Student: The target is an 8-oxo-dGTP diphosphatase from Desulfovibrionaceae: MRVVPVVAGILWRGDRFLAVCRPEGKPRAGAWEFPGGKVEPGETPEEALARELGEELGVRPLTASLWREVRHDYPELSVALRFYHVTRFEGEPFPHEGHGLAWMTRTEALALPFLEADLELVADLPDRP

The starting binder is a nanobody: EVQLVESGGGLVQAGGSLRLSCAASGFTISDYSTYWYRQAPGKEREWVAAIYSSGLINYADSVKGRFTISRDNSKNTVYLQMNSLKPEDTAVYYCNVRRELNPWNATSYWGQGTQVTVSS

Here is the predicted structure of the unmutated complex.
Amino acid sequence: MRVVPVVAGILWRGDRFLAVCRPEGKPRAGAWEFPGGKVEPGETPEEALARELGEELGVRPLTASLWREVRHDYPELSVALRFYHVTRFEGEPFPHEGHGLAWMTRTEALALPFLEADLELVADLPDRP
Amino acid sequence: EVQLVESGGGLVQAGGSLRLSCAASGFTISDYSTYWYRQAPGKEREWVAAIYSSGLINYADSVKGRFTISRDNSKNTVYLQMNSLKPEDTAVYYCNVRRELNPWNATSYWGQGTQVTVSS
């Protein structure tokens, strides 16, 4: 089965990180996730991370470190997910693609409906980067 | 035909219990993650509880310890047992099922809702 490379950024501001909520239907019933997307042909994962964060949030990552690689199997394809701690960035996050945004602690995130693929990562997050 | 139908709502005294059902037809509910939401008049809809297709379970802080979500695959139904009900639990309760097909697309169905009224 083909495996699609995907990157995600965990943007930190103190002990809070940024999560986004998928814009599925109304009312605001959606899953929470980390911002990111597919690595395009010819990109490194780090280039894809910068591009995706720029497109979704209007921010440029300055300090990013790979934290976790996971594999997740969906009905239509499998993904290889790379999660980066982003501890320094330029710009103020704005929902350029219509997602809800929230800065939250790990404890707050544990009480939210994250995407199934992200659940174990939320549980394993440190309290600080 | 695909249907998702909530039932079990009603009027109950504070401190009482209700059990809501979310019954699926036309699809297998265990292939989906099931979410309960509620909406009180004049307020935004809020998430209450989830049981994921994997069987993992999560609750909003406001209901943790009082509400229990469960799935009975033989009846193709998800339940929400609501104990120690408070007037602030008064709302229309909706179930939503979602199956992520890939990171960018999902199949989702909503029920029509069932009214829960908790009198003081």

How does it sit?

Tutor: Numbering runs sequentially along each chain, not by an antibody scheme. The binder's CDR2 hydrogen-bonds to target Glu116 and nearby backbone, while its Tyr35 and Trp47 rest against target Pro113. CDR3 lies along the target's Tyr74 to Val79 stretch, with binder Trp104 reaching target Val6 and Lys38. All structures and outcomes here are computed, not measured in a laboratory.

Student: Which way, if any, would Glu100Asn with Leu101Met move binding?

Tutor: Sharply downward, the model predicts. Binder Glu100 packs on target Tyr74, and Leu101 pairs backbones with target Glu76. The mutant has no reliable pose, so its contacts can't tell us which change is responsible.

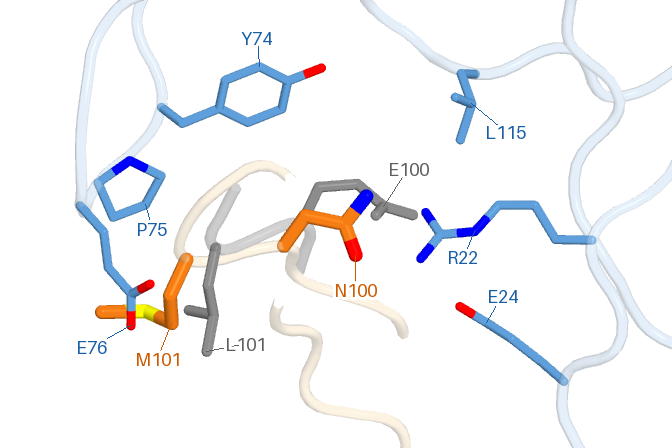
Glu100Asn and Leu101Met overlaid on the earlier pose near target Tyr74, Pro75 and Glu76, with old side chains gray, new ones orange and target residues blue. These views use one predicted model apiece and draw its polar contacts as dashes; the text follows the consensus of the predictions, so the two can differ.

Student: Would you expect Tyr59Lys with Glu100Arg to loosen the hold?

Tutor: Yes, the predicted hold is far looser, again without a trustworthy pose. Binder Tyr59 only grazes target Ala111, so reversing the charge at position 100, beside target Tyr74, is the likelier suspect, though unproven.

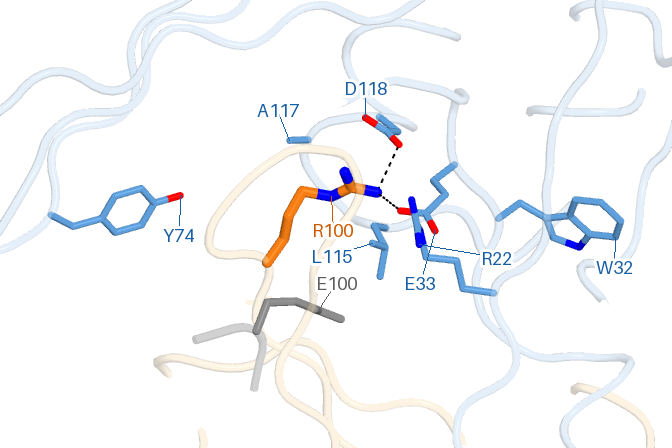
Glu100Arg near target Arg22, Tyr74 and Leu115.

Student: Is the mutant with Tyr35Phe and Arg99Tyr worth pursuing?

Tutor: Yes, it is predicted to bind better and becomes the best design so far. Binder Phe35 still packs on target Pro113, so that contact seems to need no hydroxyl. Tyr99 gives up arginine's contact with target Pro75, while binder Trp104 gains target Val4, Leu77 and Val79. That added hydrophobic packing may explain the gain. Both changes carry forward, and neither can take sole credit.

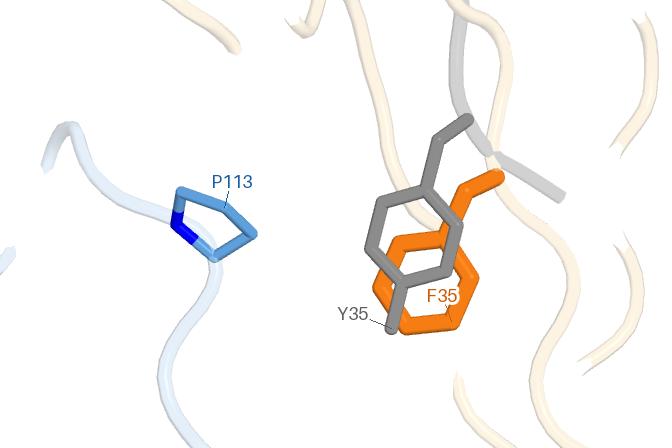
Tyr35Phe beside target Pro113.

Student: In what direction would Ser33Asp with Tyr52Asn move binding?

Tutor: Far downward in the prediction, with no dependable pose. Binder Tyr52 hydrogen-bonds to the backbone of target Phe114 and packs on Glu116 and Leu119, which the shorter asparagine could hardly match. Binder Asp33 might also repel target Glu116, which the serine brushes.

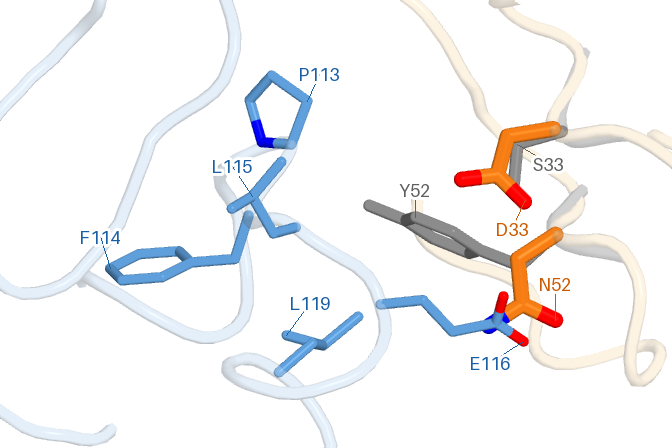
Tyr52Asn and Ser33Asp overlaid on the earlier pose near target Phe114, Glu116 and Leu119.

Student: Would Tyr52Thr with Glu100Trp loosen the hold?

Tutor: Yes, greatly, by prediction, and the model can't settle on a pose. Threonine has a hydroxyl but lacks tyrosine's ring and reach. In the best design so far, binder Glu100 also forms a salt bridge with target Arg28, which tryptophan cannot do. Either loss could matter.

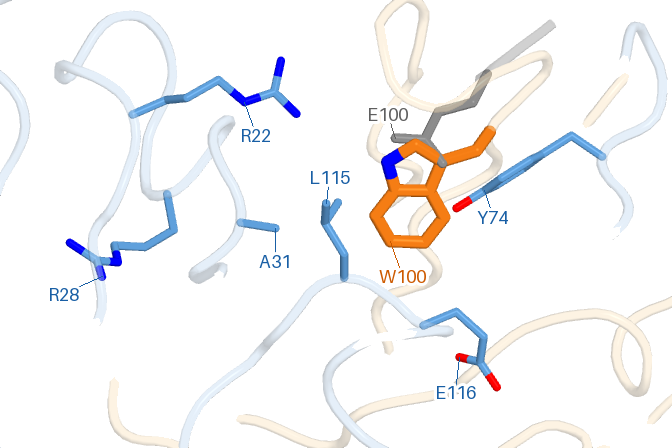
Glu100Trp near target Arg22, Arg28 and Tyr74.

Student: Is Tyr52Phe with Ser53His worth pursuing?

Tutor: No, predicted binding is far worse. Binder His53 keeps serine's hydrogen bond to target Glu116. Phe52 still packs on target Glu116 and Leu119 but cannot bond to the Phe114 backbone, which points toward the missing hydroxyl. Packing on target Arg28 and Val79 also thins.

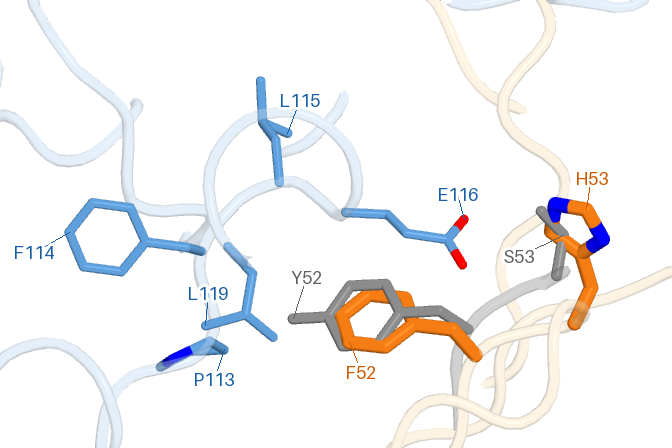
Tyr52Phe and Ser53His near target Phe114, Glu116 and Leu119.

Student: Which way would Ser53Arg with Ser108Ala move binding?

Tutor: Neither way; predicted binding stays about level, so the changes aren't kept. Binder Arg53 loses serine's hydrogen bond to target Glu116 and merely skims it and Asp73. Position 108 has no lasting contact with either side chain. That bond seems dispensable, though small CDR3 rearrangements may compensate.

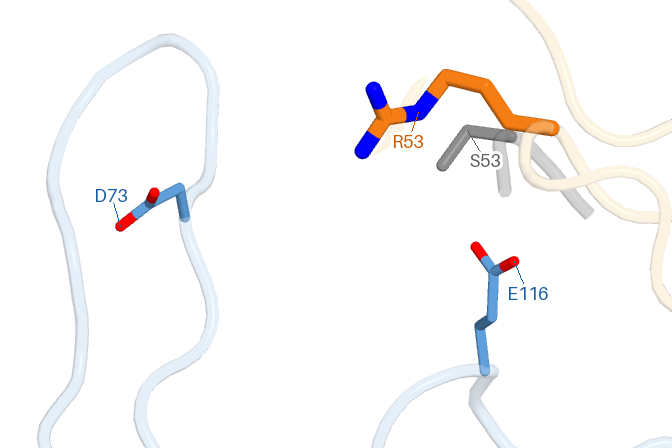
Ser53Arg near target Asp73 and Glu116.

Student: Would you expect Ser33Thr with Trp104His to loosen the hold?

Tutor: Yes, the modelled hold is much weaker. Binder Thr33 gains a hydrogen bond to target Glu116, but His104 leaves tryptophan's site among target Val4, Val6, Lys38, Leu77 and Val79 and bonds to Arg22, Arg28 and Gly36 instead. The pose shifts, and the backbone pairing with target Glu76 breaks. New polar contacts apparently don't replace a large hydrophobic ring.

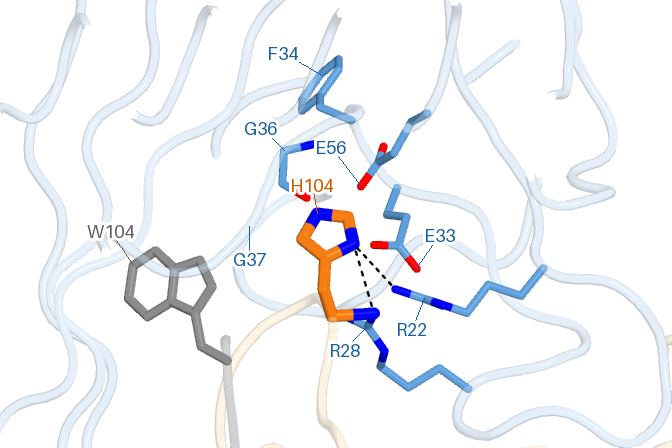
Trp104His near target Arg22, Arg28 and Gly36, with the old binder overlaid on the new pose.

Student: Does Tyr52Phe with Ser54Arg merit pursuing?

Tutor: No, it is expected to bind far worse. Binder Arg54 trades serine's hydrogen bonds to target Glu116 for salt bridges with Glu116 and Glu120, plus a bond to His72. That looks attractive, but Phe52 again misses the target Phe114 backbone, and binder Trp104 loses some packing.

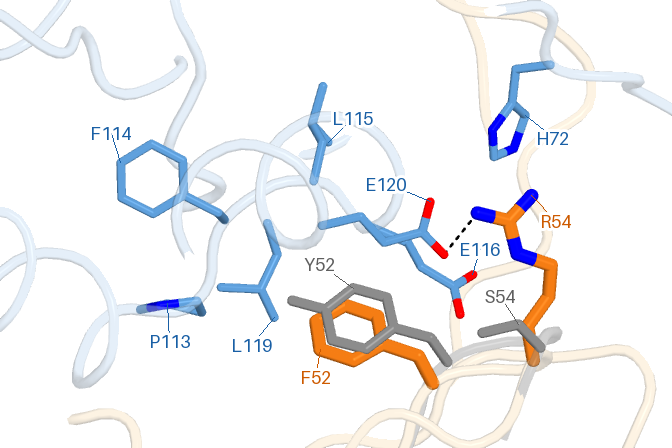
Tyr52Phe and Ser54Arg near target His72, Phe114, Glu116 and Glu120.

Student: Where would Leu101Lys move binding?

Tutor: Downward, as predicted. Binder Lys101 keeps leucine's contact with target Pro75 but loses both the packing and the backbone pairing with Glu76, despite their opposite charges. Binder Glu100 also leaves target Arg28 and Tyr74 and approaches the like-charged Glu116. Leucine may help hold the loop in place.

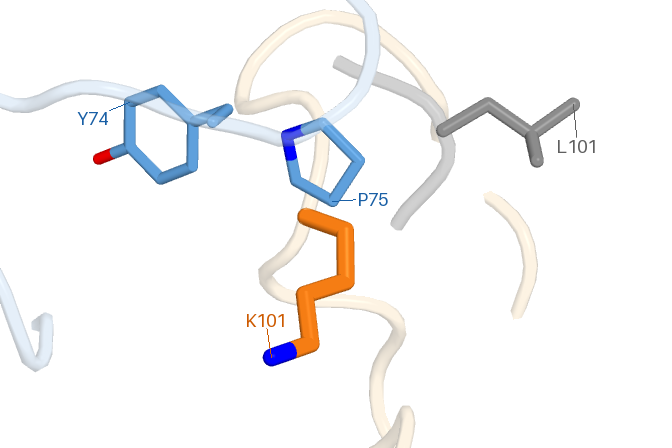
Leu101Lys near target Tyr74 and Pro75, with the old binder overlaid on the new pose.

Student: Would Tyr52Phe alone loosen the hold?

Tutor: Yes, the prediction is far weaker binding. The ring still packs on target Glu116 and Leu119, but the bond to the Phe114 backbone is gone, and CDR3 contacts reshuffle. Removing only the hydroxyl is enough, so the earlier Tyr52Phe pairs say little against their partner changes.

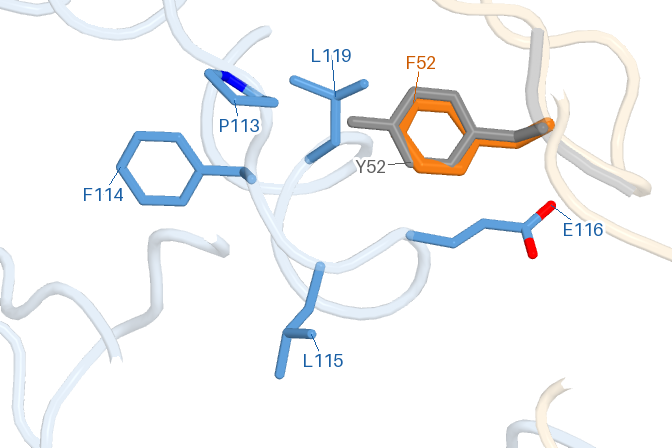
Tyr52Phe near target Phe114, Glu116 and Leu119.

Student: Is Asn58Arg worth pursuing?

Tutor: Yes, predicted binding improves, making this the best design so far. Binder Asn58 hydrogen-bonds to the backbone of target Leu110 and Leu112; arginine instead packs on target Leu119, probably using its long hydrocarbon stem. Binder Tyr99 replaces Leu101 against target Pro75, while binder Pro103 and Ala106 gain contacts with target Arg28, so the benefit may be partly indirect.

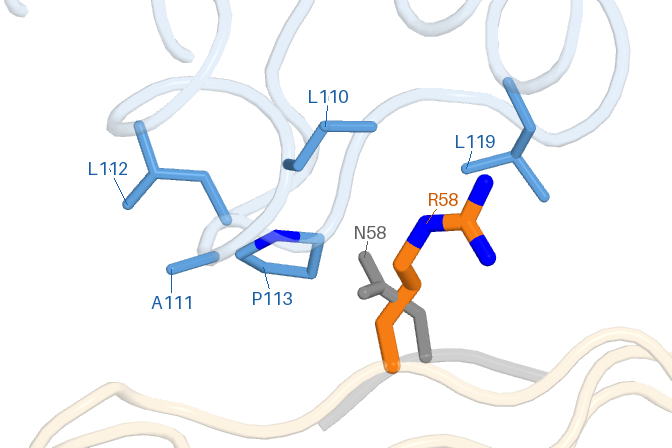
Asn58Arg near target Leu110, Leu112 and Leu119.

Student: In what direction would Asn102Asp with Asn105Asp move binding?

Tutor: Steeply downward, the model suggests. Binder Asn102 hydrogen-bonds to target Glu76 and packs on Leu77. Aspartate loses the bond and most of the packing, plausibly because it cannot donate a side-chain hydrogen bond and repels the glutamate. Binder position 105 only skims target Pro27 before and Arg28 after, but its share is unknown.

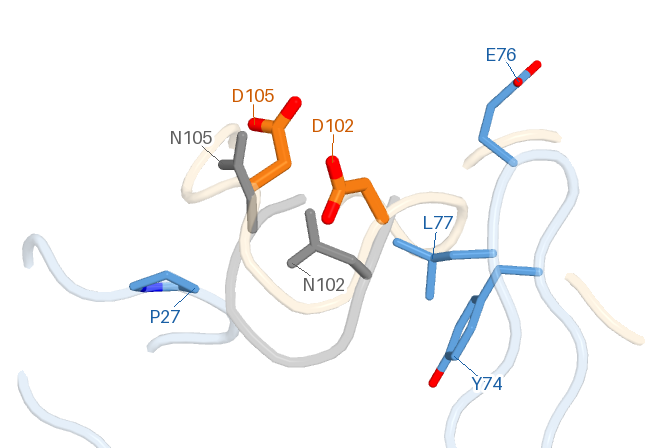
Asn102Asp and Asn105Asp near target Pro27, Glu76 and Leu77.

Student: Would you expect Arg98Lys to loosen the hold?

Tutor: Yes, the computed hold is far looser. Binder Lys98 keeps the charge and the bond to the target Ala29 backbone, but packs on target Ala31 instead of Arg28. Binder Arg58 and Tyr99 also lose their packing. Arginine's broad, flat tip may fit better, though the contacts don't fully explain so large a drop.

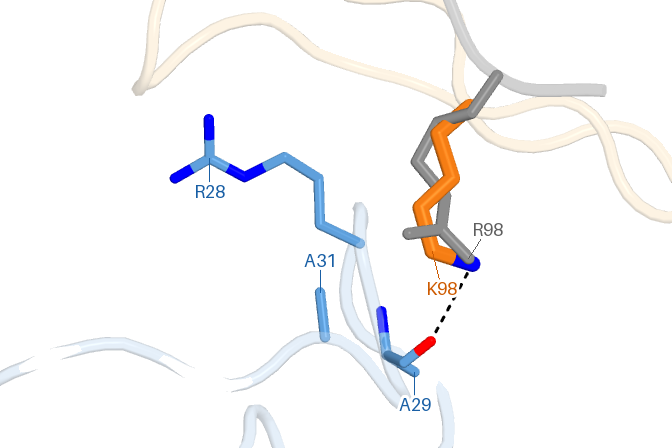
Arg98Lys near target Arg28, Ala29 and Ala31.

Student: Is Pro103Glu with Ala106Glu worth pursuing?

Tutor: No, it is predicted to bind much worse. Binder Pro103 packs on target Tyr74 and Val79, while its backbone bonds to target Arg22 and Arg28; glutamate keeps only glancing contacts. Binder position 106 moves from target Arg28 to Pro27. Losing proline's rigid, nonpolar ring may unsettle the loop, though neither change is tested alone.

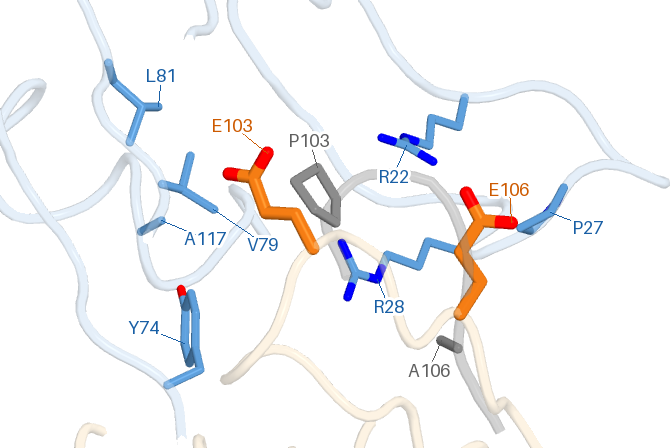
Pro103Glu and Ala106Glu near target Pro27, Arg28, Tyr74 and Val79.

Student: Which way would Phe35Trp with Leu56Pro move binding?

Tutor: Upward in the prediction, and both are kept. Binder Trp35 holds on to target Pro113 and, with its larger ring, reaches Gly30 and Ala31. Pro56 packs on target Leu119 as leucine does. Binder Arg98 loses target Arg28, while Leu101 regains target Pro75. The wider aromatic contact is a plausible cause, but proline may contribute too.

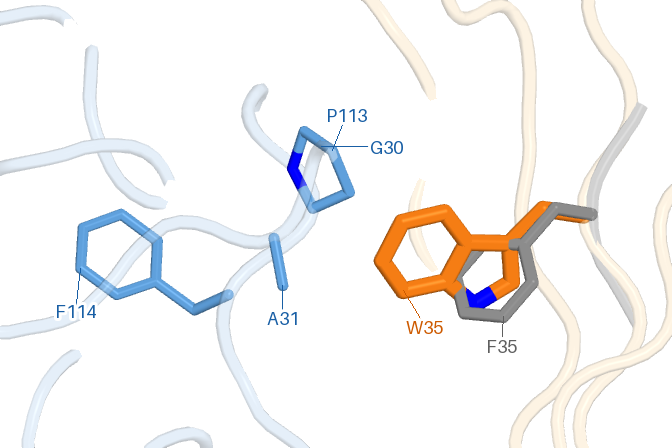
Phe35Trp near target Gly30, Ala31 and Pro113.

Student: Which design is best overall?

Tutor: That one, which differs from the start by Tyr35Trp, Leu56Pro, Asn58Arg and Arg99Tyr. It has a confidently modelled interface and is predicted to bind far better than the starting design.

Its sequence is: EVQLVESGGGLVQAGGSLRLSCAASGFTISDYSTWWYRQAPGKEREWVAAIYSSGPIRYADSVKGRFTISRDNSKNTVYLQMNSLKPEDTAVYYCNVRYELNPWNATSYWGQGTQVTVSS

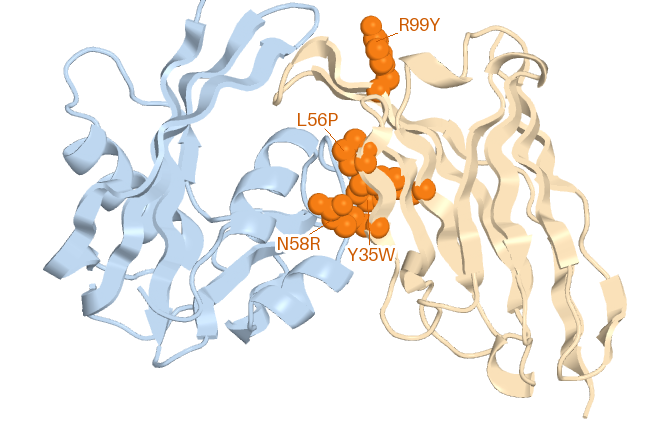
The final complex, with the target pale blue, the binder pale orange and side chains that differ from the start as orange spheres.

Student: What does this target want from a binder?

Tutor: Around target Pro113 to Leu119, the predictions favor tyrosine at binder position 52, with its hydroxyl on the Phe114 backbone, and arginine at 58 against Leu119. They also favor a large aromatic at 35 over target Pro113, as tried together with proline at 56. Binder position 53 seems more tolerant.

In CDR3, they favor arginine at 98 by target Ala29, leucine at 101 against target Glu76 and tryptophan at 104 on the target's hydrophobic patch. Binder Glu100, Asn102 and Pro103 look worth keeping too, although the evidence for them, as for Trp104, comes from paired changes.

The predictions argue against removing the binder's Tyr52 hydroxyl, putting lysine at 98 or 101, adding acidic side chains around CDR3's tip, or trading the packing of Trp104 for polar contacts.